# Reshaping a helical minibinder against an Hfq-related protein

The target was an Hfq-related domain-containing protein from Synechococcales, possibly a single domain of it. Its binding site combined a helix bearing polar and charged side chains with neighboring strands and loops that offered hydrophobic surface.

Target sequence: MGSSPDRRSADLDTSQPGVRQIQAWIRAELPLSLQLSNGSNLSGRPLWIDPCFLAVEPEPGASPVLINRDAIVLLRSLA

Starting binder, 83 residues: SEEEDEDEEELLEEIELIKDMIENYRKARRKLIRMYYAKVNSAGAGDEATAAELARLKAMITFLNNRINELERQLEELEAELS

This is the structural model for those sequences.
């Protein structure tokens, strides 16, 4: 009994302008500033976006941090 | 017809978007692989924090491989519709 239809596709919806913008920032390797719903802030270069997470490199060469997309209140390019 | 031209244009646009996604995932994968081996080569012997970080990097690389494979399959299907 496959019940996956009641959730959105596991794939990223490329028709969303926000997804397209983030993909462009990833391609350009532009640092981003993120404000999270818990009040914290962080910045770094985006590495990828998937249906659930935005992956960010917080310092050059540091392991990625996976940020729940639902927790992002504000997202902007620093460059 | 104009309807067929518009359908083909939409298909070509979707193909380009998927190609862009694949390229971004491939770039991320290359960076993670470089990070993985840089840590292997510079790590002190066998501490737990390093082992955990390497395991996280490997899991993320596996995730990216799976995403790329899925998108490549979708790309093949879309390109077949052009023929």

All structures and outcomes here were computed, so better and worse describe predictions and not measurements.

Each variant was built on the best design so far, and its swaps were kept only if it improved on that design. Target residues are identified as such, and all others belong to the binder.

## The surface around target Trp48 and Pro64

With L32Y, L57Y, M60W and F63N in place, predicted binding was far weaker than for the starting design. Leu32 and Met60 had both rested against target Trp48 and Pro64, and Phe63 against target Trp48 and Asp50. The variant could not be placed reliably on the target, perhaps because three new aromatic rings crowded this patch.

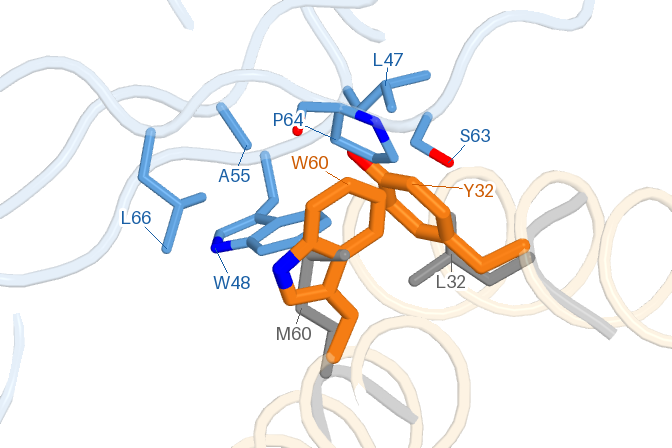
M60W and L32Y overlaid on the earlier pose near target Trp48 and Pro64, with old side chains gray, new ones orange and target residues blue. Dashes in these pictures mark polar contacts in a single prediction; the text goes by what most predictions agree on, which may be fewer bonds.

It would seem that K27W, A28E, L32W and L57Q left predicted affinity much lower. Lys27 had formed a salt bridge with target Glu29, and little Ala28 had sat against target Leu47. No dependable complex emerged, but removing a charge pair while pushing a carboxylate toward hydrophobic surface was plausibly costly.

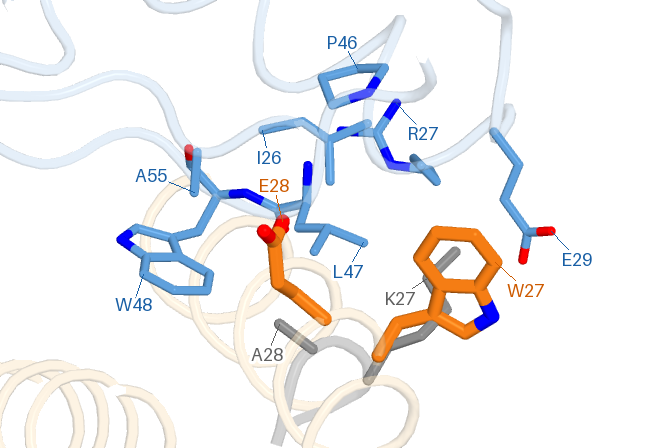
K27W and A28E overlaid on the earlier pose near target Arg27, Glu29 and Leu47.

E53I, F63Y, L64Y and Q74P, when placed in the starting design, shifted modelled binding very unfavorably. Glu53 had hydrogen-bonded to target Ser63, and Leu64 had touched target Trp48. The new arrangement was uncertain, though isoleucine cannot make that side-chain bond and proline tends to disrupt helices.

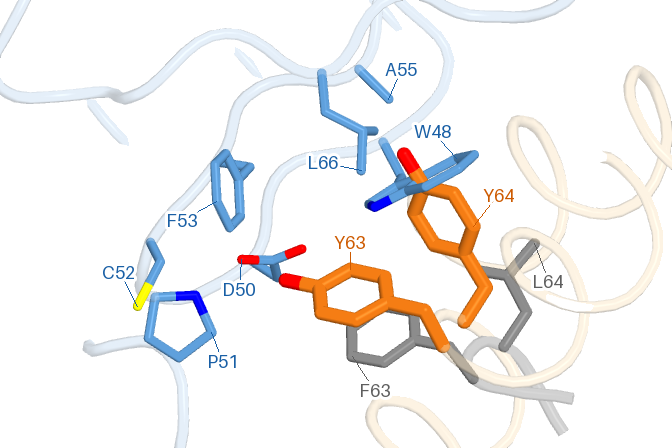
F63Y and L64Y overlaid on the earlier pose near target Trp48, Asp50 and Phe53.

With M21L, R56Y and F63Y in place, predicted binding was stronger than for the starting design. Leu21 kept methionine's contact with target Leu12 but gave up target Thr14. Tyr56 preserved arginine's hydrogen bond to the backbone of target Pro64 and added packing against target Ser63. Tyr63 lost phenylalanine's contact with target Trp48 but gained a hydrogen bond to target Asp50.

Tyrosine offers both a flat ring and a hydroxyl, which may have suited these partly polar spots, although no single swap could be credited. All three were carried forward.

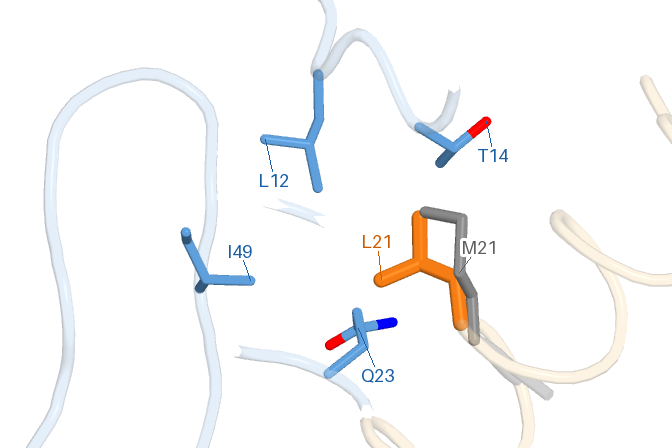
M21L beside target Leu12, Thr14 and Gln23.

## The first helix and target Gln23 and Arg27

It would seem that E14Q, D20V, N24L and Y25F left expected affinity far below that of the best design so far. Asp20 had paired with target Arg27, Asn24 had hydrogen-bonded to target Gln23, and Tyr25 to the backbone of target Ile49. Their replacements lacked the necessary polar groups, which may explain why no convincing binding mode appeared.

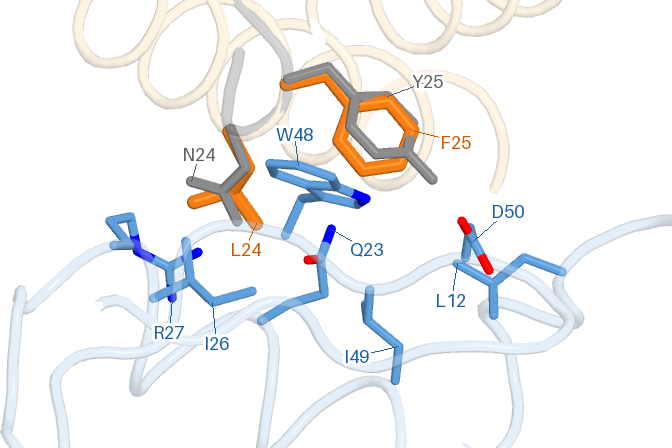
N24L and Y25F overlaid on the earlier pose near target Gln23, Trp48 and Ile49.

D20E, L21K, K27Q and A28E, when placed in the best design so far, shifted predicted binding sharply for the worse. Leu21 and Ala28 had lain against target Leu12 and Trp48 respectively, both unpromising neighbors for a new charge. Glutamine also could not reproduce Lys27's salt bridge. These remained inferences, since the variant's placement was unresolved.

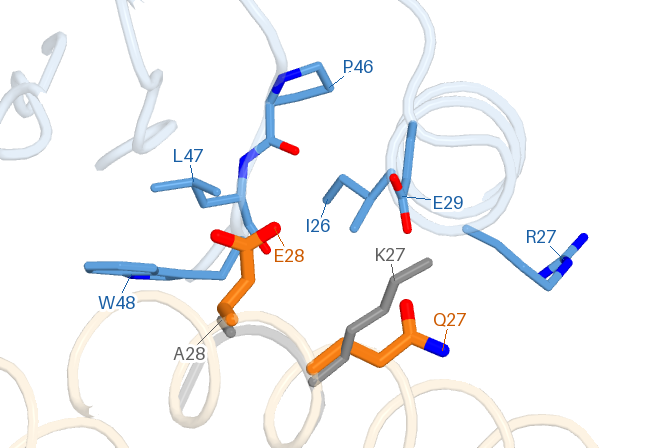
K27Q and A28E overlaid on the earlier pose near target Arg27, Glu29 and Trp48.

With E3G, Y25H and E77R in place, computed binding was far weaker. His25 still touched target Trp48 but lacked tyrosine's bond to target Ile49. Nearby, Asn24 lost its hydrogen bonds to target Gln23, and Lys27 its bond to the backbone of target Arg27. A new salt bridge from Arg77 to target Asp11 apparently did not compensate.

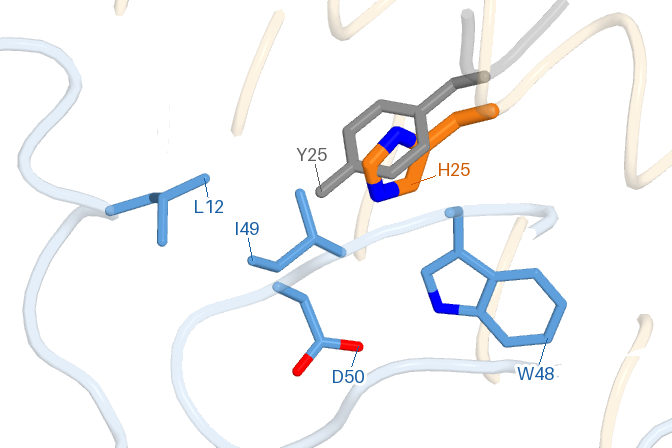
Y25H beside target Trp48, Ile49 and Asp50.

## The flanks near target Leu12 and Thr14

It would seem that M60I, R67Y and E81A left predicted affinity much lower. Ile60 retained contact with target Trp48 and Pro64, Tyr67 only grazed the target, as arginine had, and position 81 stayed clear. Asp20 lost its salt bridge to target Arg27, but contacts at the swapped positions did not explain so large a drop.

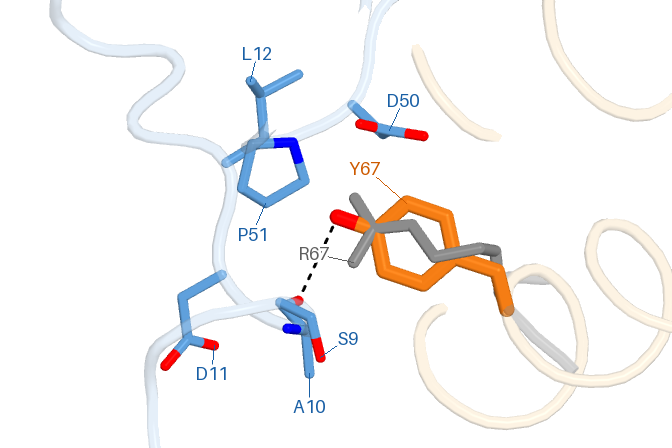
R67Y beside target Asp11, Leu12, Asp50 and Pro51.

L11I, E13Y, L17I and R67K, when placed in the best design so far, shifted modelled binding unfavorably. Ile17 still met target Thr14, and Lys67 made no lasting contact. Glu13's salt bridge with target Arg20 became a hydrogen bond from tyrosine, possibly sacrificing useful charge attraction.

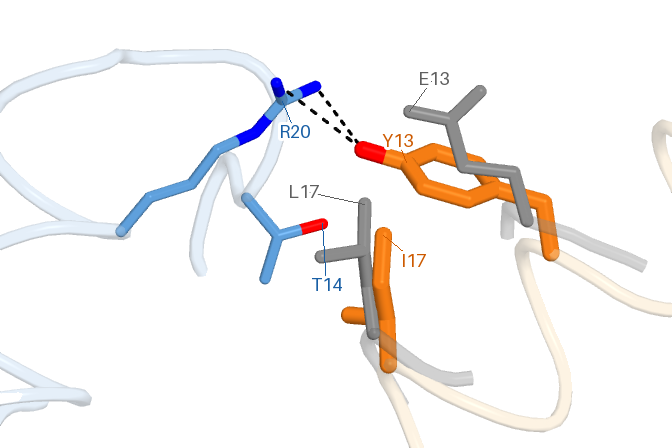
L17I and E13Y beside target Thr14 and Arg20.

With E9L, L21F and M60I in place, predicted binding was weaker. Phe21 kept target Leu12 and also reached target Val19, Gln23 and Ile49. Ile60 held the same partners as methionine, but Leu32 came away from target Trp48. The larger ring may have gained its neighbors at the expense of fit elsewhere.

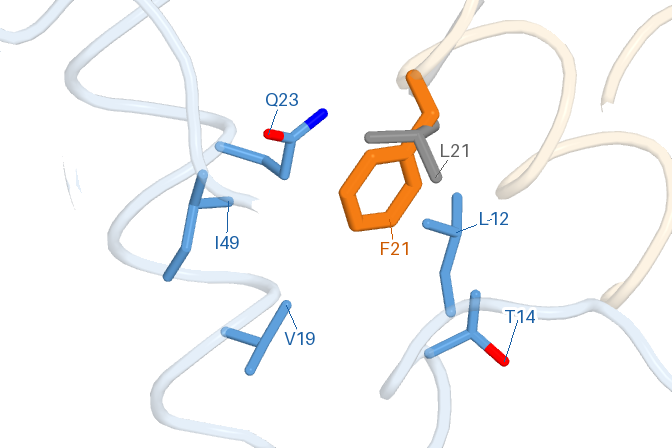
L21F beside target Leu12, Val19, Gln23 and Ile49.

## The central face, from target Gln23 to Pro64

It would seem that N24T, M60I and T62I left computed affinity lower. Asn24 had hydrogen-bonded to both the side chain and backbone of target Gln23, whereas Thr24 simply leaned on target Trp48. Lys27 also lost its bond to the backbone of target Arg27, so poorer polar anchoring was a plausible cause.

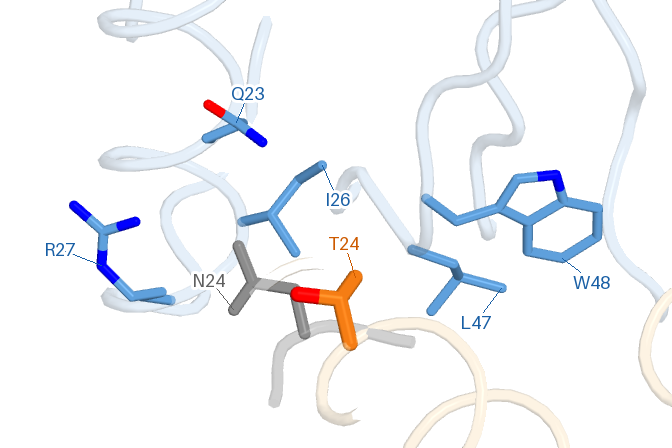
N24T beside target Gln23, Ile26 and Trp48.

N24W, L32F, Y56I and L57Q, when placed in the best design so far, shifted expected binding very unfavorably. No trustworthy complex was obtained. Tryptophan may have been too bulky for Asn24's place against target Gln23 and Ile26, and isoleucine could not supply Tyr56's hydrogen bond to target Pro64.

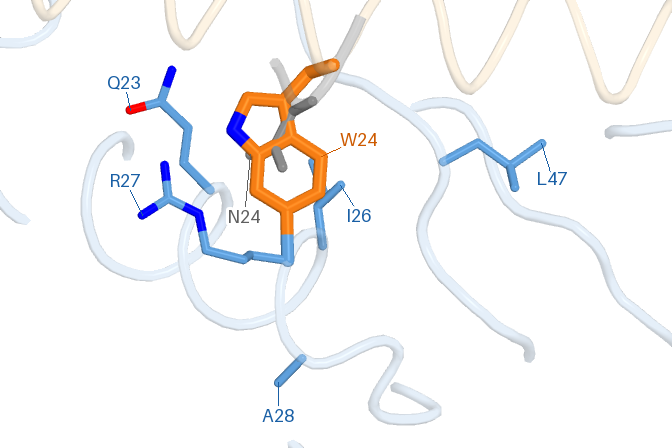
N24W overlaid on the earlier pose near target Gln23, Ile26 and Arg27.

With N24D, Y25L, K31R and L78I in place, predicted binding was weaker. Asp24 exchanged the hydrogen bonds to target Gln23 for a salt bridge with target Arg27, and Leu25 touched target Trp48 without bonding to target Ile49. Arg31 kept lysine's bridge to target Glu57 but came close to target Arg45, a possible source of repulsion.

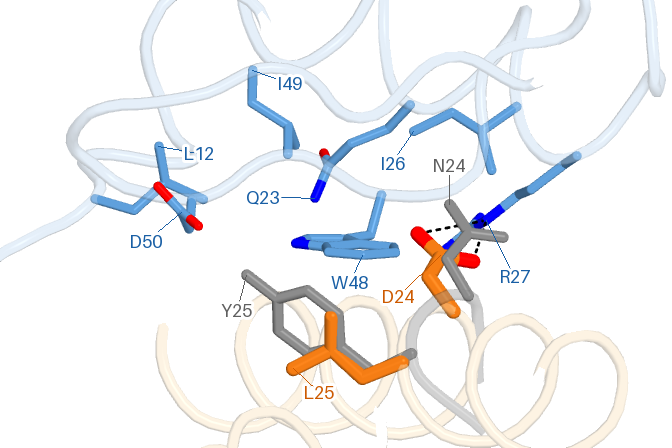
N24D and Y25L beside target Gln23, Arg27 and Trp48.

It would seem that L21Q, K27E, K39R and Y56S left modelled affinity far lower. Gln21 touched target Leu12 and Thr14, but Glu27 and Ser56 lost their predecessors' contacts. Glutamate was presumably repelled by target Glu29, and serine too short to reach target Pro64. The binder shifted, losing salt bridges to target Arg20 and Arg27.

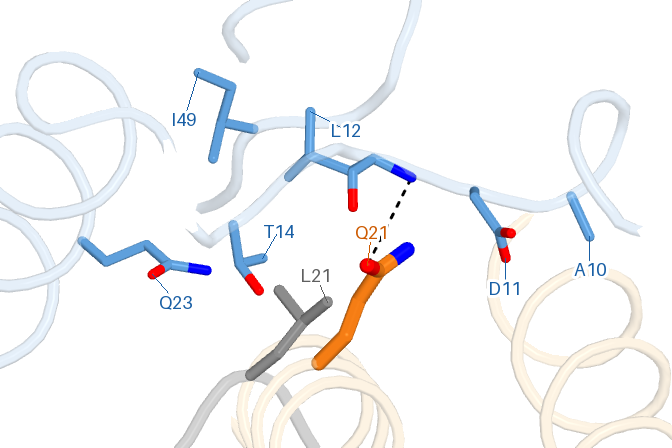
L21Q beside target Leu12, Thr14 and Gln23.

E14Y, L32Q and Y63F, when placed in the best design so far, shifted predicted binding steeply downward. The variant had no well-defined position on the target. Glutamine put a polar group where Leu32 had met target Trp48 and Pro64, and phenylalanine removed the hydroxyl that had bonded to target Asp50. Either could have contributed.

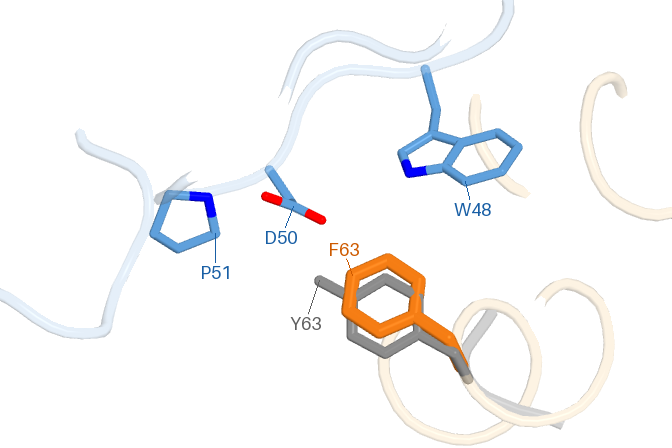
Y63F overlaid on the earlier pose near target Trp48, Asp50 and Pro51.

With E14D, N24T, Y25H and M60I in place, predicted binding was stronger than for the best design so far. Thr24 now hydrogen-bonded to target Gln23 and kept asparagine's contact with target Ile26. His25 stayed against target Trp48 without tyrosine's backbone bond, Ile60 added target Leu66 to its partners, and Asp14 only brushed target Thr14 and Arg20.

The binder shifted, bringing Ile18 onto target Thr14 and moving Leu21 from target Leu12 to target Val19. Asp20 gained a hydrogen bond to target Gln23, while Glu13's salt bridge and Lys27's backbone bond disappeared. N24T, Y25H and M60I had each appeared in losing variants, so their value probably depended on the combination and its altered seating. All four swaps were kept.

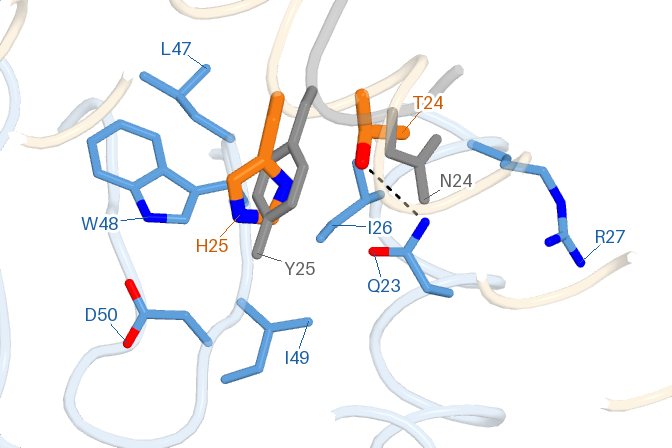
N24T and Y25H beside target Gln23, Ile26 and Trp48.

## The interface as a whole

The best design overall carried E14D, M21L, N24T, Y25H, R56Y, M60I and F63Y. Its interface was modelled with confidence, and its predicted binding was far better than at the start.

Final binder: SEEEDEDEEELLEDIELIKDLIETHRKARRKLIRMYYAKVNSAGAGDEATAAELAYLKAIITYLNNRINELERQLEELEAELS

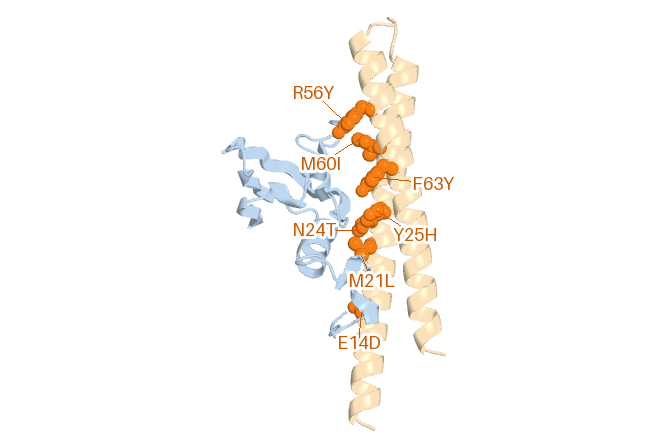
The final complex, with the target pale blue, the binder pale orange and side chains that differ from the start as orange spheres.

The predictions favored compact hydrophobic side chains over target Trp48 and Pro64: alanine at binder position 28, leucine at 32 and 64, and isoleucine at 60 in the final combination. Beside these, they favored tyrosines at 56 and 63, hydrogen-bonding to target Pro64 and Asp50. Along the target helix, they favored leucines at 17 and 21 and a small polar residue at 24 that could bond to target Gln23, with a ring at 25 against target Trp48. Asp20, Lys27 and Lys31 supplied matching charges for target Arg27, Glu29 and Glu57.

The predictions disfavored variants with aromatic or polar replacements for Leu32, glutamate at 28, large hydrophobic residues at 24, or any tested replacement of Asp20 or Lys27. Because swaps always came in groups, these preferences are best retested in each new combination.